Target, a pyridoxamine 5'-phosphate oxidase-like domain-containing protein from Bacteroides reticulotermitis: MDSKKIFEKVMKESTQIALASLSTSDEVMKPNVRLMCFYYDFTTKKIYFCTFQNSPKMAEFEKNERVAFTTCPIEEHLAVRVEDAIIQRSSKSAMEVLEEISKKISMFDDIKSGDISNIIPYEISFDKIHLHAEHNYVVDLENS

Starting binder, a nanobody (VHH): EVQLVESGGGLVQAGGSLRLSCVASGIVSLLEPVAWYRQPPGNERDWVATIFEENVVYADSVKGRFTVSRDNAKNTLYLQMNSLEPEDTATYYCWDGDSEIWGQGTLVTVSS

Co-folded model of the target and the binder:
Amino acid sequence: MDSKKIFEKVMKESTQIALASLSTSDEVMKPNVRLMCFYYDFTTKKIYFCTFQNSPKMAEFEKNERVAFTTCPIEEHLAVRVEDAIIQRSSKSAMEVLEEISKKISMFDDIKSGDISNIIPYEISFDKIHLHAEHNYVVDLENS
Amino acid sequence: EVQLVESGGGLVQAGGSLRLSCVASGIVSLLEPVAWYRQPPGNERDWVATIFEENVVYADSVKGRFTVSRDNAKNTLYLQMNSLEPEDTATYYCWDGDSEIWGQGTLVTVSS
């Protein structure tokens, strides 16, 4: 399977990214990381996710647009890592983003049916990726 | 062994209030997502509210009347139900998304 096909598989099947951002408090920059449910749009070539209005992570994104992420692995070790990406509020509606996420995560069927007026969509753009698609190493310390 | 136990159901007149509790036991911590569902007699289970990313999303039918809260020290999820209507009659269930388990349910009957 070539790298393009592996990239497409990871972005279709993975449900979460570990999203790293910078927070600034008392003139100290500190990294912060959390899991975000997402989808990737193959037409726009961007990652989309939602968060809540006035959350602390919104303040981080608004203050420093530079982010990094890795997808949560699928099929053992398949993952996409991006070291340098730009986050901004999305022009897509919150409902539009929630619809796409709900195709992968059924809990979002319920969430999108409720009052979503405080849910804010974000998008992440990036040019370069690191594709982790190596052979698995199995180490059996008991049976060697 | 993991269990969710709902309590606080009963008979109440329309316009009244009830507070439901869901207590997790065993090694379960009520971590997000956690939710309330209800099943009206003879009908399918309906979503009520979910705690997700430190916020609560409510179904439109209960917004403004129901409030979800939690007490982490007691490992307890609450549903405060105000301005109850006969249409709120149902068995109420809590659900823990981390363990993917359901409680046994507590019956709420709202009389006119």

Residues are numbered sequentially along each chain, without an antibody numbering scheme. All structures and binding changes here are computed predictions, not experimental observations.

The site combines a hydrophobic patch, formed by target F52 on a strand and helical M107, F108 and I111, with the charged target residues K57, D110 and D115. Binder F52 in CDR2 lies against the patch, joined by P33 from CDR1 and N55 and V57 from CDR2. Binder E53 forms a salt bridge with target K57. From the framework, W47 rests on target D110, I111 and G114, Y37 hydrogen-bonds to D110, and K63 pairs with D115.

Each variant is built on, and compared with, the best design so far, called the parent.

## Variant 1: N55M, V57N, A59N

For this binder, N55M, V57N and A59N together are predicted to hinder binding severely. The variant has no reliable pose, so only the old contacts offer clues. In the parent's CDR2, N55 touches target F52, V57 covers target F52, I111 and G114, and A59 has no lasting contact. A polar amide in place of V57 plausibly suits that hydrophobic surface poorly, though the other substitutions may contribute.

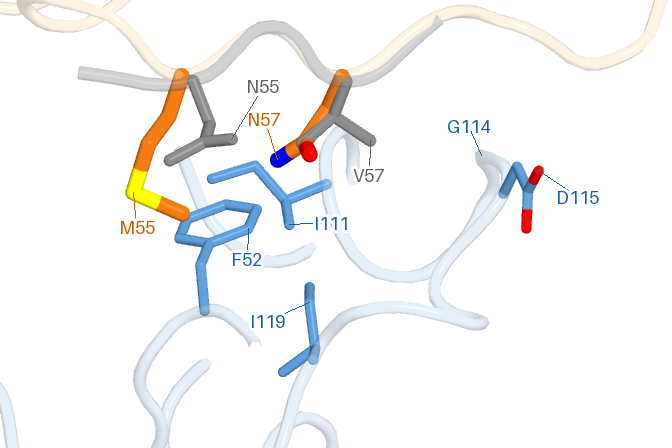
V57N and N55M laid onto the parent's pose near target F52, I111 and G114, with old side chains gray, new ones orange and target residues blue. Only one of the repeated predictions is pictured each time, with dashes for its possible hydrogen bonds; the text follows the consensus of the predictions, so the two can differ.

## Variant 2: P33G, F52E, N55K

Against the parent, the P33G, F52E, N55K variant loses heavily on predicted affinity. Again the model cannot place the binder with confidence. Binder F52 normally meets target F52, M107, F108 and I111, and glutamate would put a charge among these nonpolar side chains. That is a likely cause, but P33G also removes the ring touching target M107, and N55K adds another charge beside target F52.

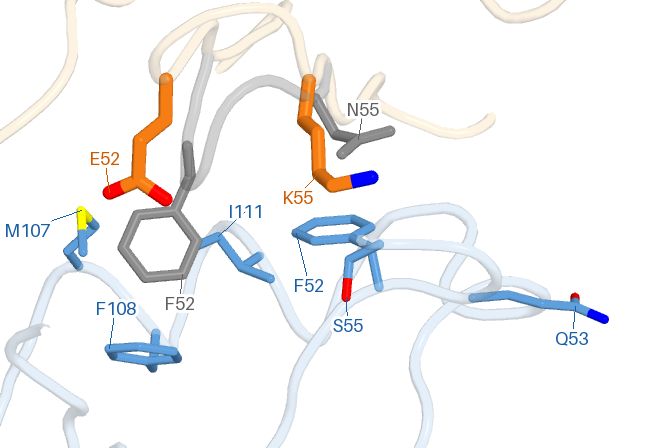
F52E and N55K laid onto the parent's pose near target F52, M107, F108 and I111.

## Variant 3: N55G

The sequence containing N55G is predicted to bind the target much more tightly. Where asparagine rested against target F52, glycine only grazes it. Neighbouring binder E54 now reaches target S55, P56 and K57, while binder F52 loses target F108 and binder E53 loses target F52. Glycine needs little room and permits backbone angles that other residues resist, so it probably lets CDR2 settle differently. N55G is carried forward.

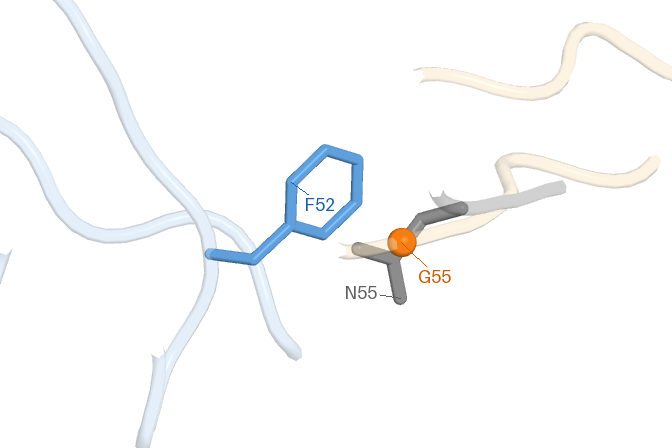
N55G in CDR2, beside target F52.

## Variant 4: L31D, V34L, E54D

In silico, the affinity of the L31D, V34L, E54D variant improves over the parent. Neither CDR1 position, 31 or 34, holds a steady target contact before or after. The shorter D54 keeps the salt bridge to target K57 and still touches S55, but gives up the S55 hydrogen bond and the P56 contact while reaching target F52. Aspartate may hold the same charge pair with less flexibility, although indirect CDR1 effects cannot be excluded. This variant becomes the parent.

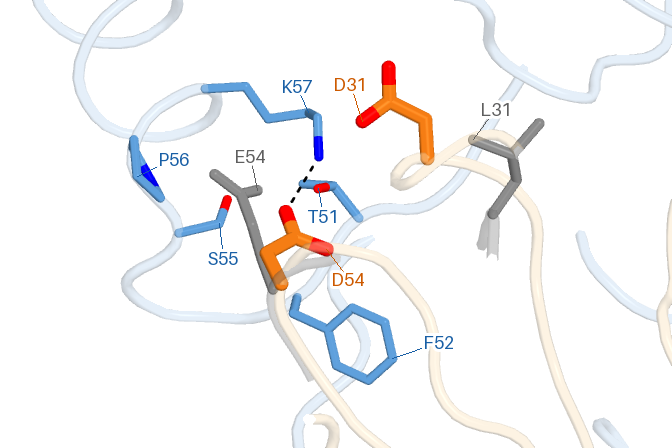
E54D and L31D, with target F52, S55, P56 and K57.

## Variant 5: P33D, G55P, Y58M

Computed against the parent, P33D with G55P and Y58M is strongly negative for binding. No dependable pose emerges. Aspartate would put a charge where binder P33 touches target M107, and proline would restrict the backbone where glycine allows freedom. Either could be costly. Binder Y58 hydrogen-bonds to target D115 backbone to backbone, which methionine could in principle also do.

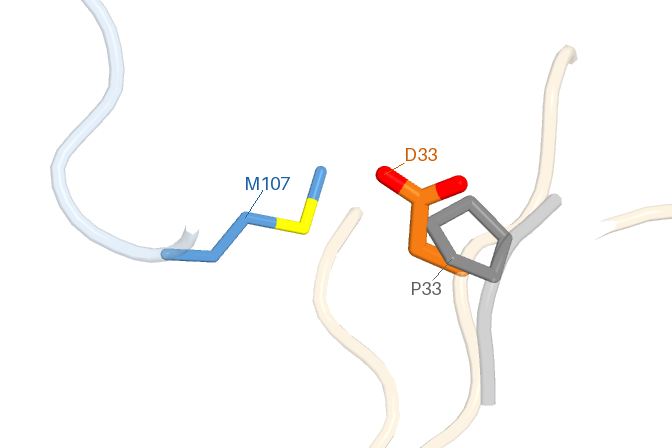
P33D laid onto the parent's pose beside target M107.

## Variant 6: S29P, E32A, P33I, G97W

The set S29P, E32A, P33I and G97W is flagged as a predicted affinity gain. In CDR3, G97 had no steady contact, whereas W97 spreads across target Q16, C37, I105 and M107. Binder I33 keeps the contact with M107, and binder F52 regains target F108. Positions 29 and 32 in CDR1 remain off the interface. The indole covering a largely nonpolar surface is the most visible explanation, but its effect is not isolated. All four substitutions enter the parent.

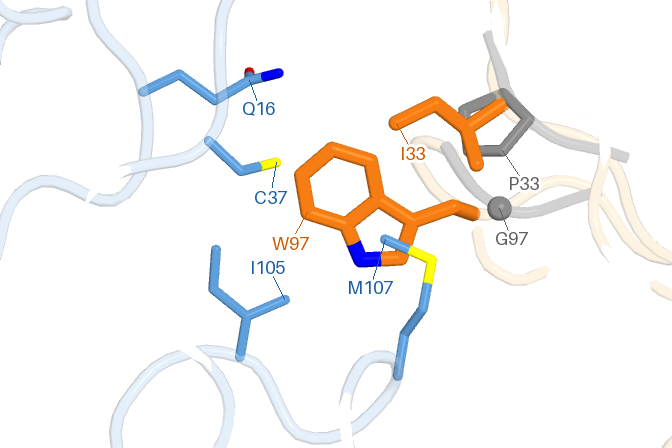
G97W and P33I, with target Q16, C37, I105 and M107.

## Variant 7: T50V, D54V, Y58L

For this binder, combining T50V, D54V and Y58L in CDR2 is expected to hinder binding greatly. In the current parent, D54 both hydrogen-bonds to target S55 and pairs with K57. Valine still touches S55 but can make neither polar interaction, a plausible source of the loss. Binder V50 adds target M107 to the I111 contact that threonine had, while framework W47 loses I111. Binder L58 keeps the backbone bond to target D115.

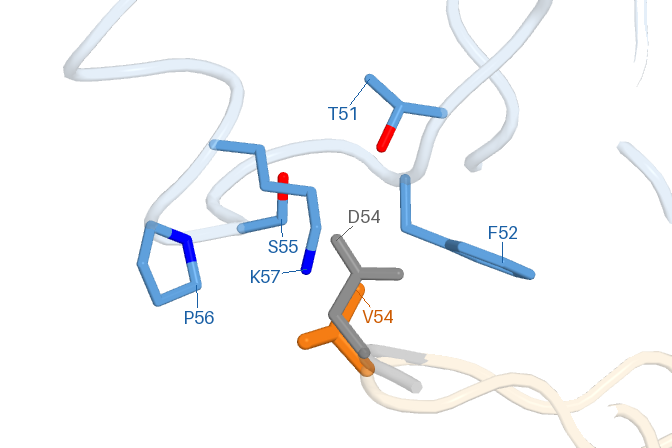
D54V, with target F52, S55, P56 and K57.

## Variant 8: D31T

Against the parent, the D31T variant roughly ties on predicted affinity. Neither side chain at this CDR1 position engages the target steadily, so the negative charge seems dispensable. The parent keeps D31.

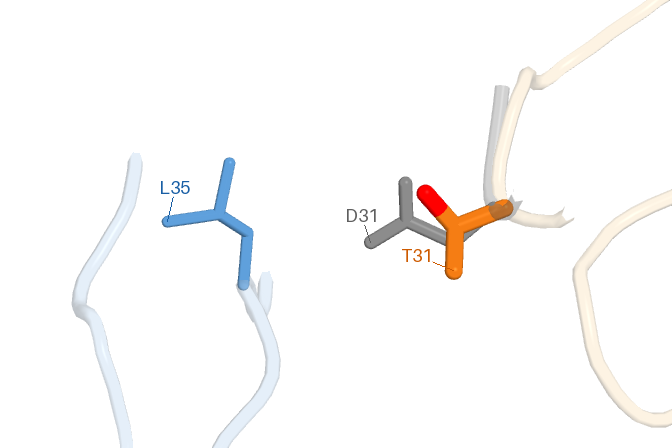
D31T in CDR1, with target L35.

## Variant 9: E53D

The sequence containing E53D is modelled to bind with about the same tightness as the parent. By now binder E53 only brushes target R34 and K57. Aspartate forms a salt bridge with K57, and binder D54 gains contact with target F52. Since D54 already pairs with that lysine, another acid may add little. E53 stays.

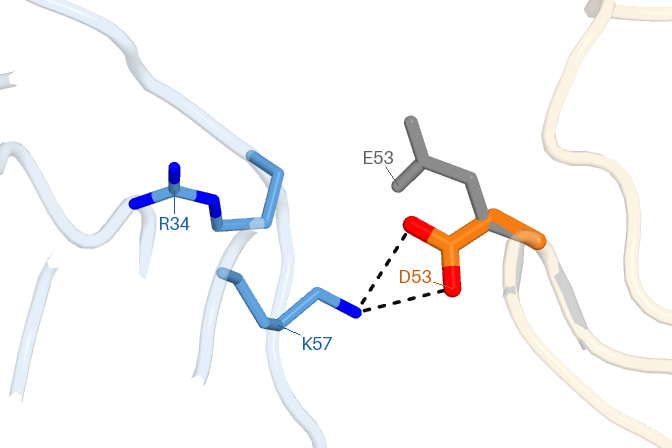
E53D, with target R34 and K57.

## Variant 10: L30E, W97F, D98E, E100D

In silico, the affinity of the L30E, W97F, D98E, E100D variant is on par with the parent. Binder F97 keeps target I105 and M107 but no longer reaches Q16 or C37. Binder E98 just grazes Q16, positions 30 and 100 make no steady contact, and binder E53 gains a salt bridge to target K57. A smaller aromatic ring may suffice at 97, unless the other changes mask a cost. None is kept.

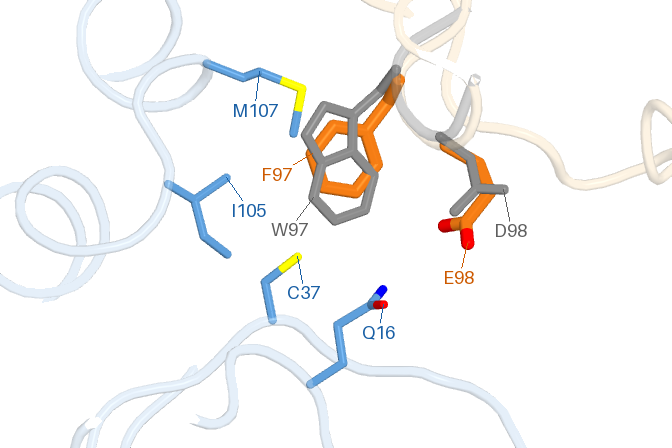
W97F and D98E, with target Q16, C37, I105 and M107.

## Variant 11: I33Y, D54N, G55W, V56S

Computed against the parent, the outcome for I33Y, D54N, G55W and V56S is sharply negative for binding. The large rings do find partners: Y33 extends from target M107 to C37, F108 and I111, and W55 meets target F52, I111 and I119. Binder E53 also pairs with target K57.

However, binder F52 loses target F108 and I111, and binder V57 loses target F52. Neutral N54 no longer holds target S55 or K57, and S56 drops valine's faint contact with target F52. The rings appear to displace existing packing just as the polar anchor at 54 is lost. The parent stands.

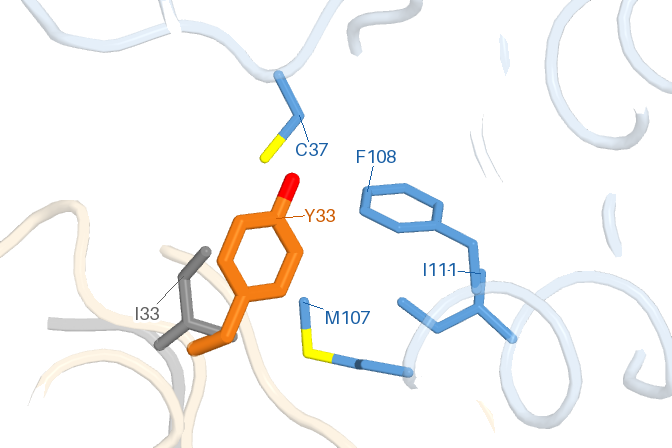
I33Y, with target C37, M107, F108 and I111.

## Variant 12: I33Y, D54I, V57K

The I33Y, D54I, V57K variant is flagged for a large predicted affinity loss. Its pose is uncertain, and each substitution has a possible cost. Isoleucine cannot replace the bonds from binder D54 to target S55 and K57. Lysine brings a charge to where binder V57 lies on target F52 and I111, and tyrosine may crowd the space by M107.

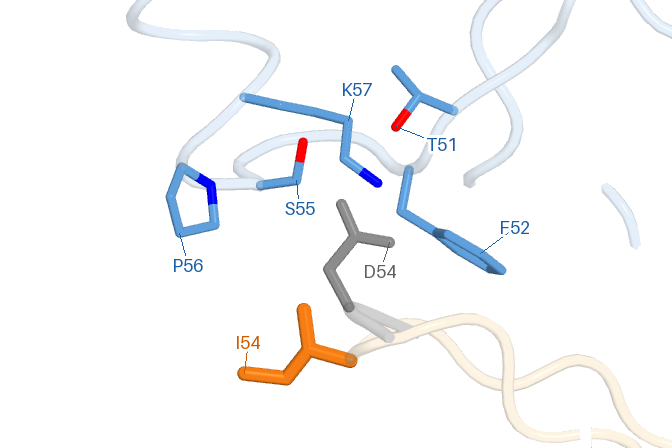
D54I laid onto the parent's pose near target F52, S55 and K57.

## Variant 13: D54I, V56L, W97N

For this binder, D54I, V56L and W97N are predicted to hinder binding substantially. The model offers no trustworthy pose. The acid facing target K57 is removed again, and a small polar amide replaces the indole that covers target I105 and M107. Binder V56 hardly touches target F52, so the old contacts say little about leucine there.

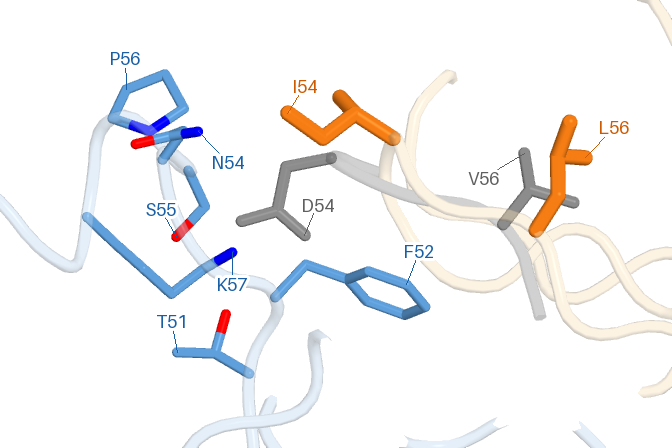
D54I and V56L, with target F52, S55, P56 and K57.

## Variant 14: Y58N

Against the parent, the Y58N variant comes out about even on computed affinity. Asparagine preserves the backbone-to-backbone hydrogen bond with target D115, as leucine did in variant 7. That bond needs no particular side chain, which probably explains why the ring can go. The parent retains Y58.

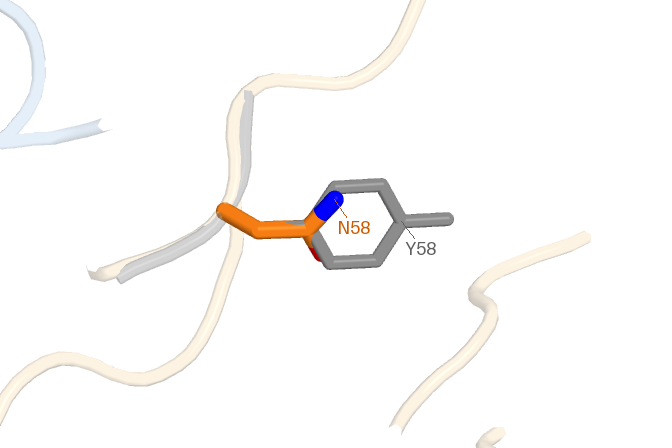
Y58N in CDR2, with no target residue close enough to be drawn.

## Variant 15: E53R, D54I, G55A

The sequence containing E53R, D54I and G55A is expected to bind far more loosely. No convincing pose is found. This stretch of CDR2 loses both acids and gains a positive charge near target R34 and K57, so repulsion is plausible. Alanine may also limit the backbone freedom at binder position 55.

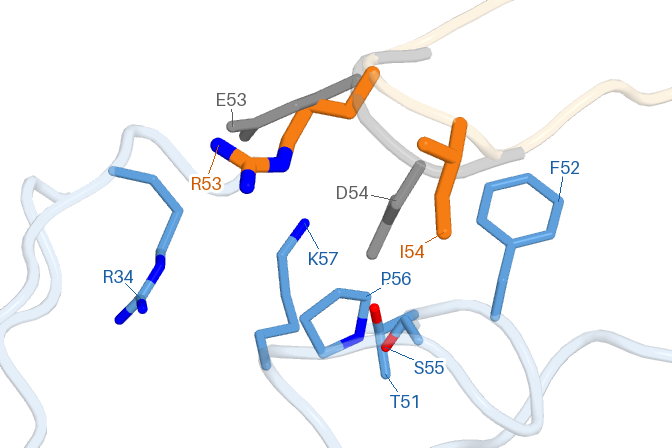
D54I and E53R laid onto the parent's pose near target R34, S55 and K57.

## Variant 16: T50G, F52Y, G55L, V56S

In silico, the affinity of the T50G, F52Y, G55L, V56S variant declines steeply relative to the parent. The pose is unresolved, although D54 is intact. T50G removes a side chain that touches target I111, F52Y adds a hydroxyl to the ring in the hydrophobic patch, and G55L adds bulk beside target F52. V56S alters only a marginal contact. Their shares of the loss cannot be separated.

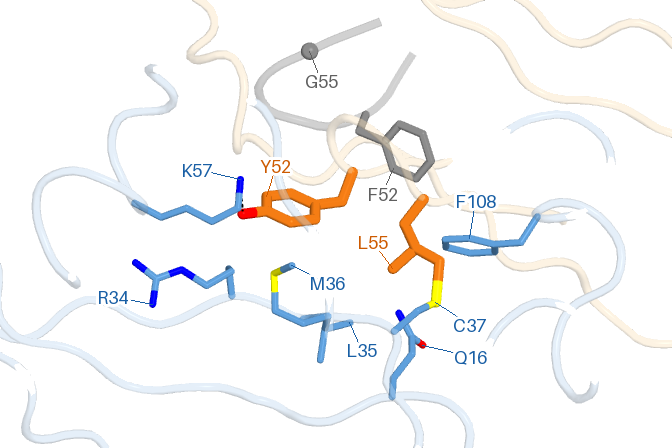
F52Y and G55L, with target R34, M36, C37, K57 and F108.

## The resulting design

The best design overall is variant 6, carrying S29P, L31D, E32A, P33I, V34L, E54D, N55G and G97W. Its interface is modelled with confidence, and it is predicted to bind far better than the start.

Final sequence: EVQLVESGGGLVQAGGSLRLSCVASGIVPLDAILAWYRQPPGNERDWVATIFEDGVVYADSVKGRFTVSRDNAKNTLYLQMNSLEPEDTATYYCWDWDSEIWGQGTLVTVSS

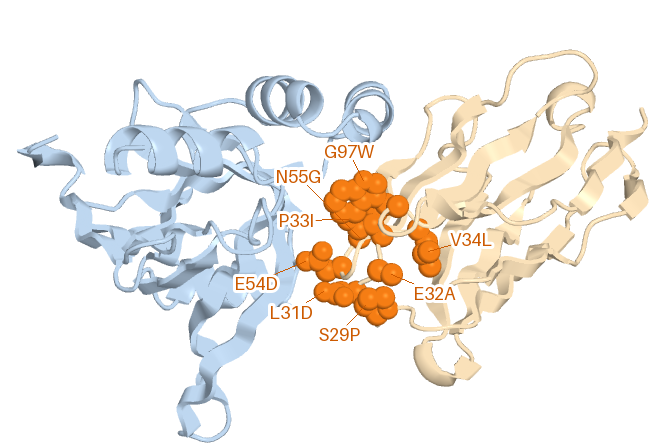
The final complex, with the target pale blue, the binder pale orange and side chains that differ from the start as orange spheres.

## What the predictions favor

The target's hydrophobic surface favors nonpolar partners that fit together. Binder F52 covers target F52, F108 and I111, supported by W47, T50 and V57. Binder I33 and W95 meet target M107, and an aromatic at 97, tryptophan or perhaps phenylalanine, extends the cover to I105.

At the polar edges, the predictions favor an acid at binder 54 facing target S55 and K57, followed by glycine at 55, the only substitution to improve predicted binding when tested alone. Binder Y37 bonds to target D110, while K63 and the backbone of 58 hold D115. Neither Y37 nor K63 is varied here. Binder 31 tolerates threonine, 53 aspartate and 58 asparagine.

The predictions argue against removing the acid at 54, replacing G55, putting charged or more polar side chains at 52 or 57, using aspartate or tyrosine at 33, and putting a positive charge at 53. These warnings come from combined substitutions, so each is an inference. Extra contacts alone do not ensure better predicted binding, especially when established ones are lost with them.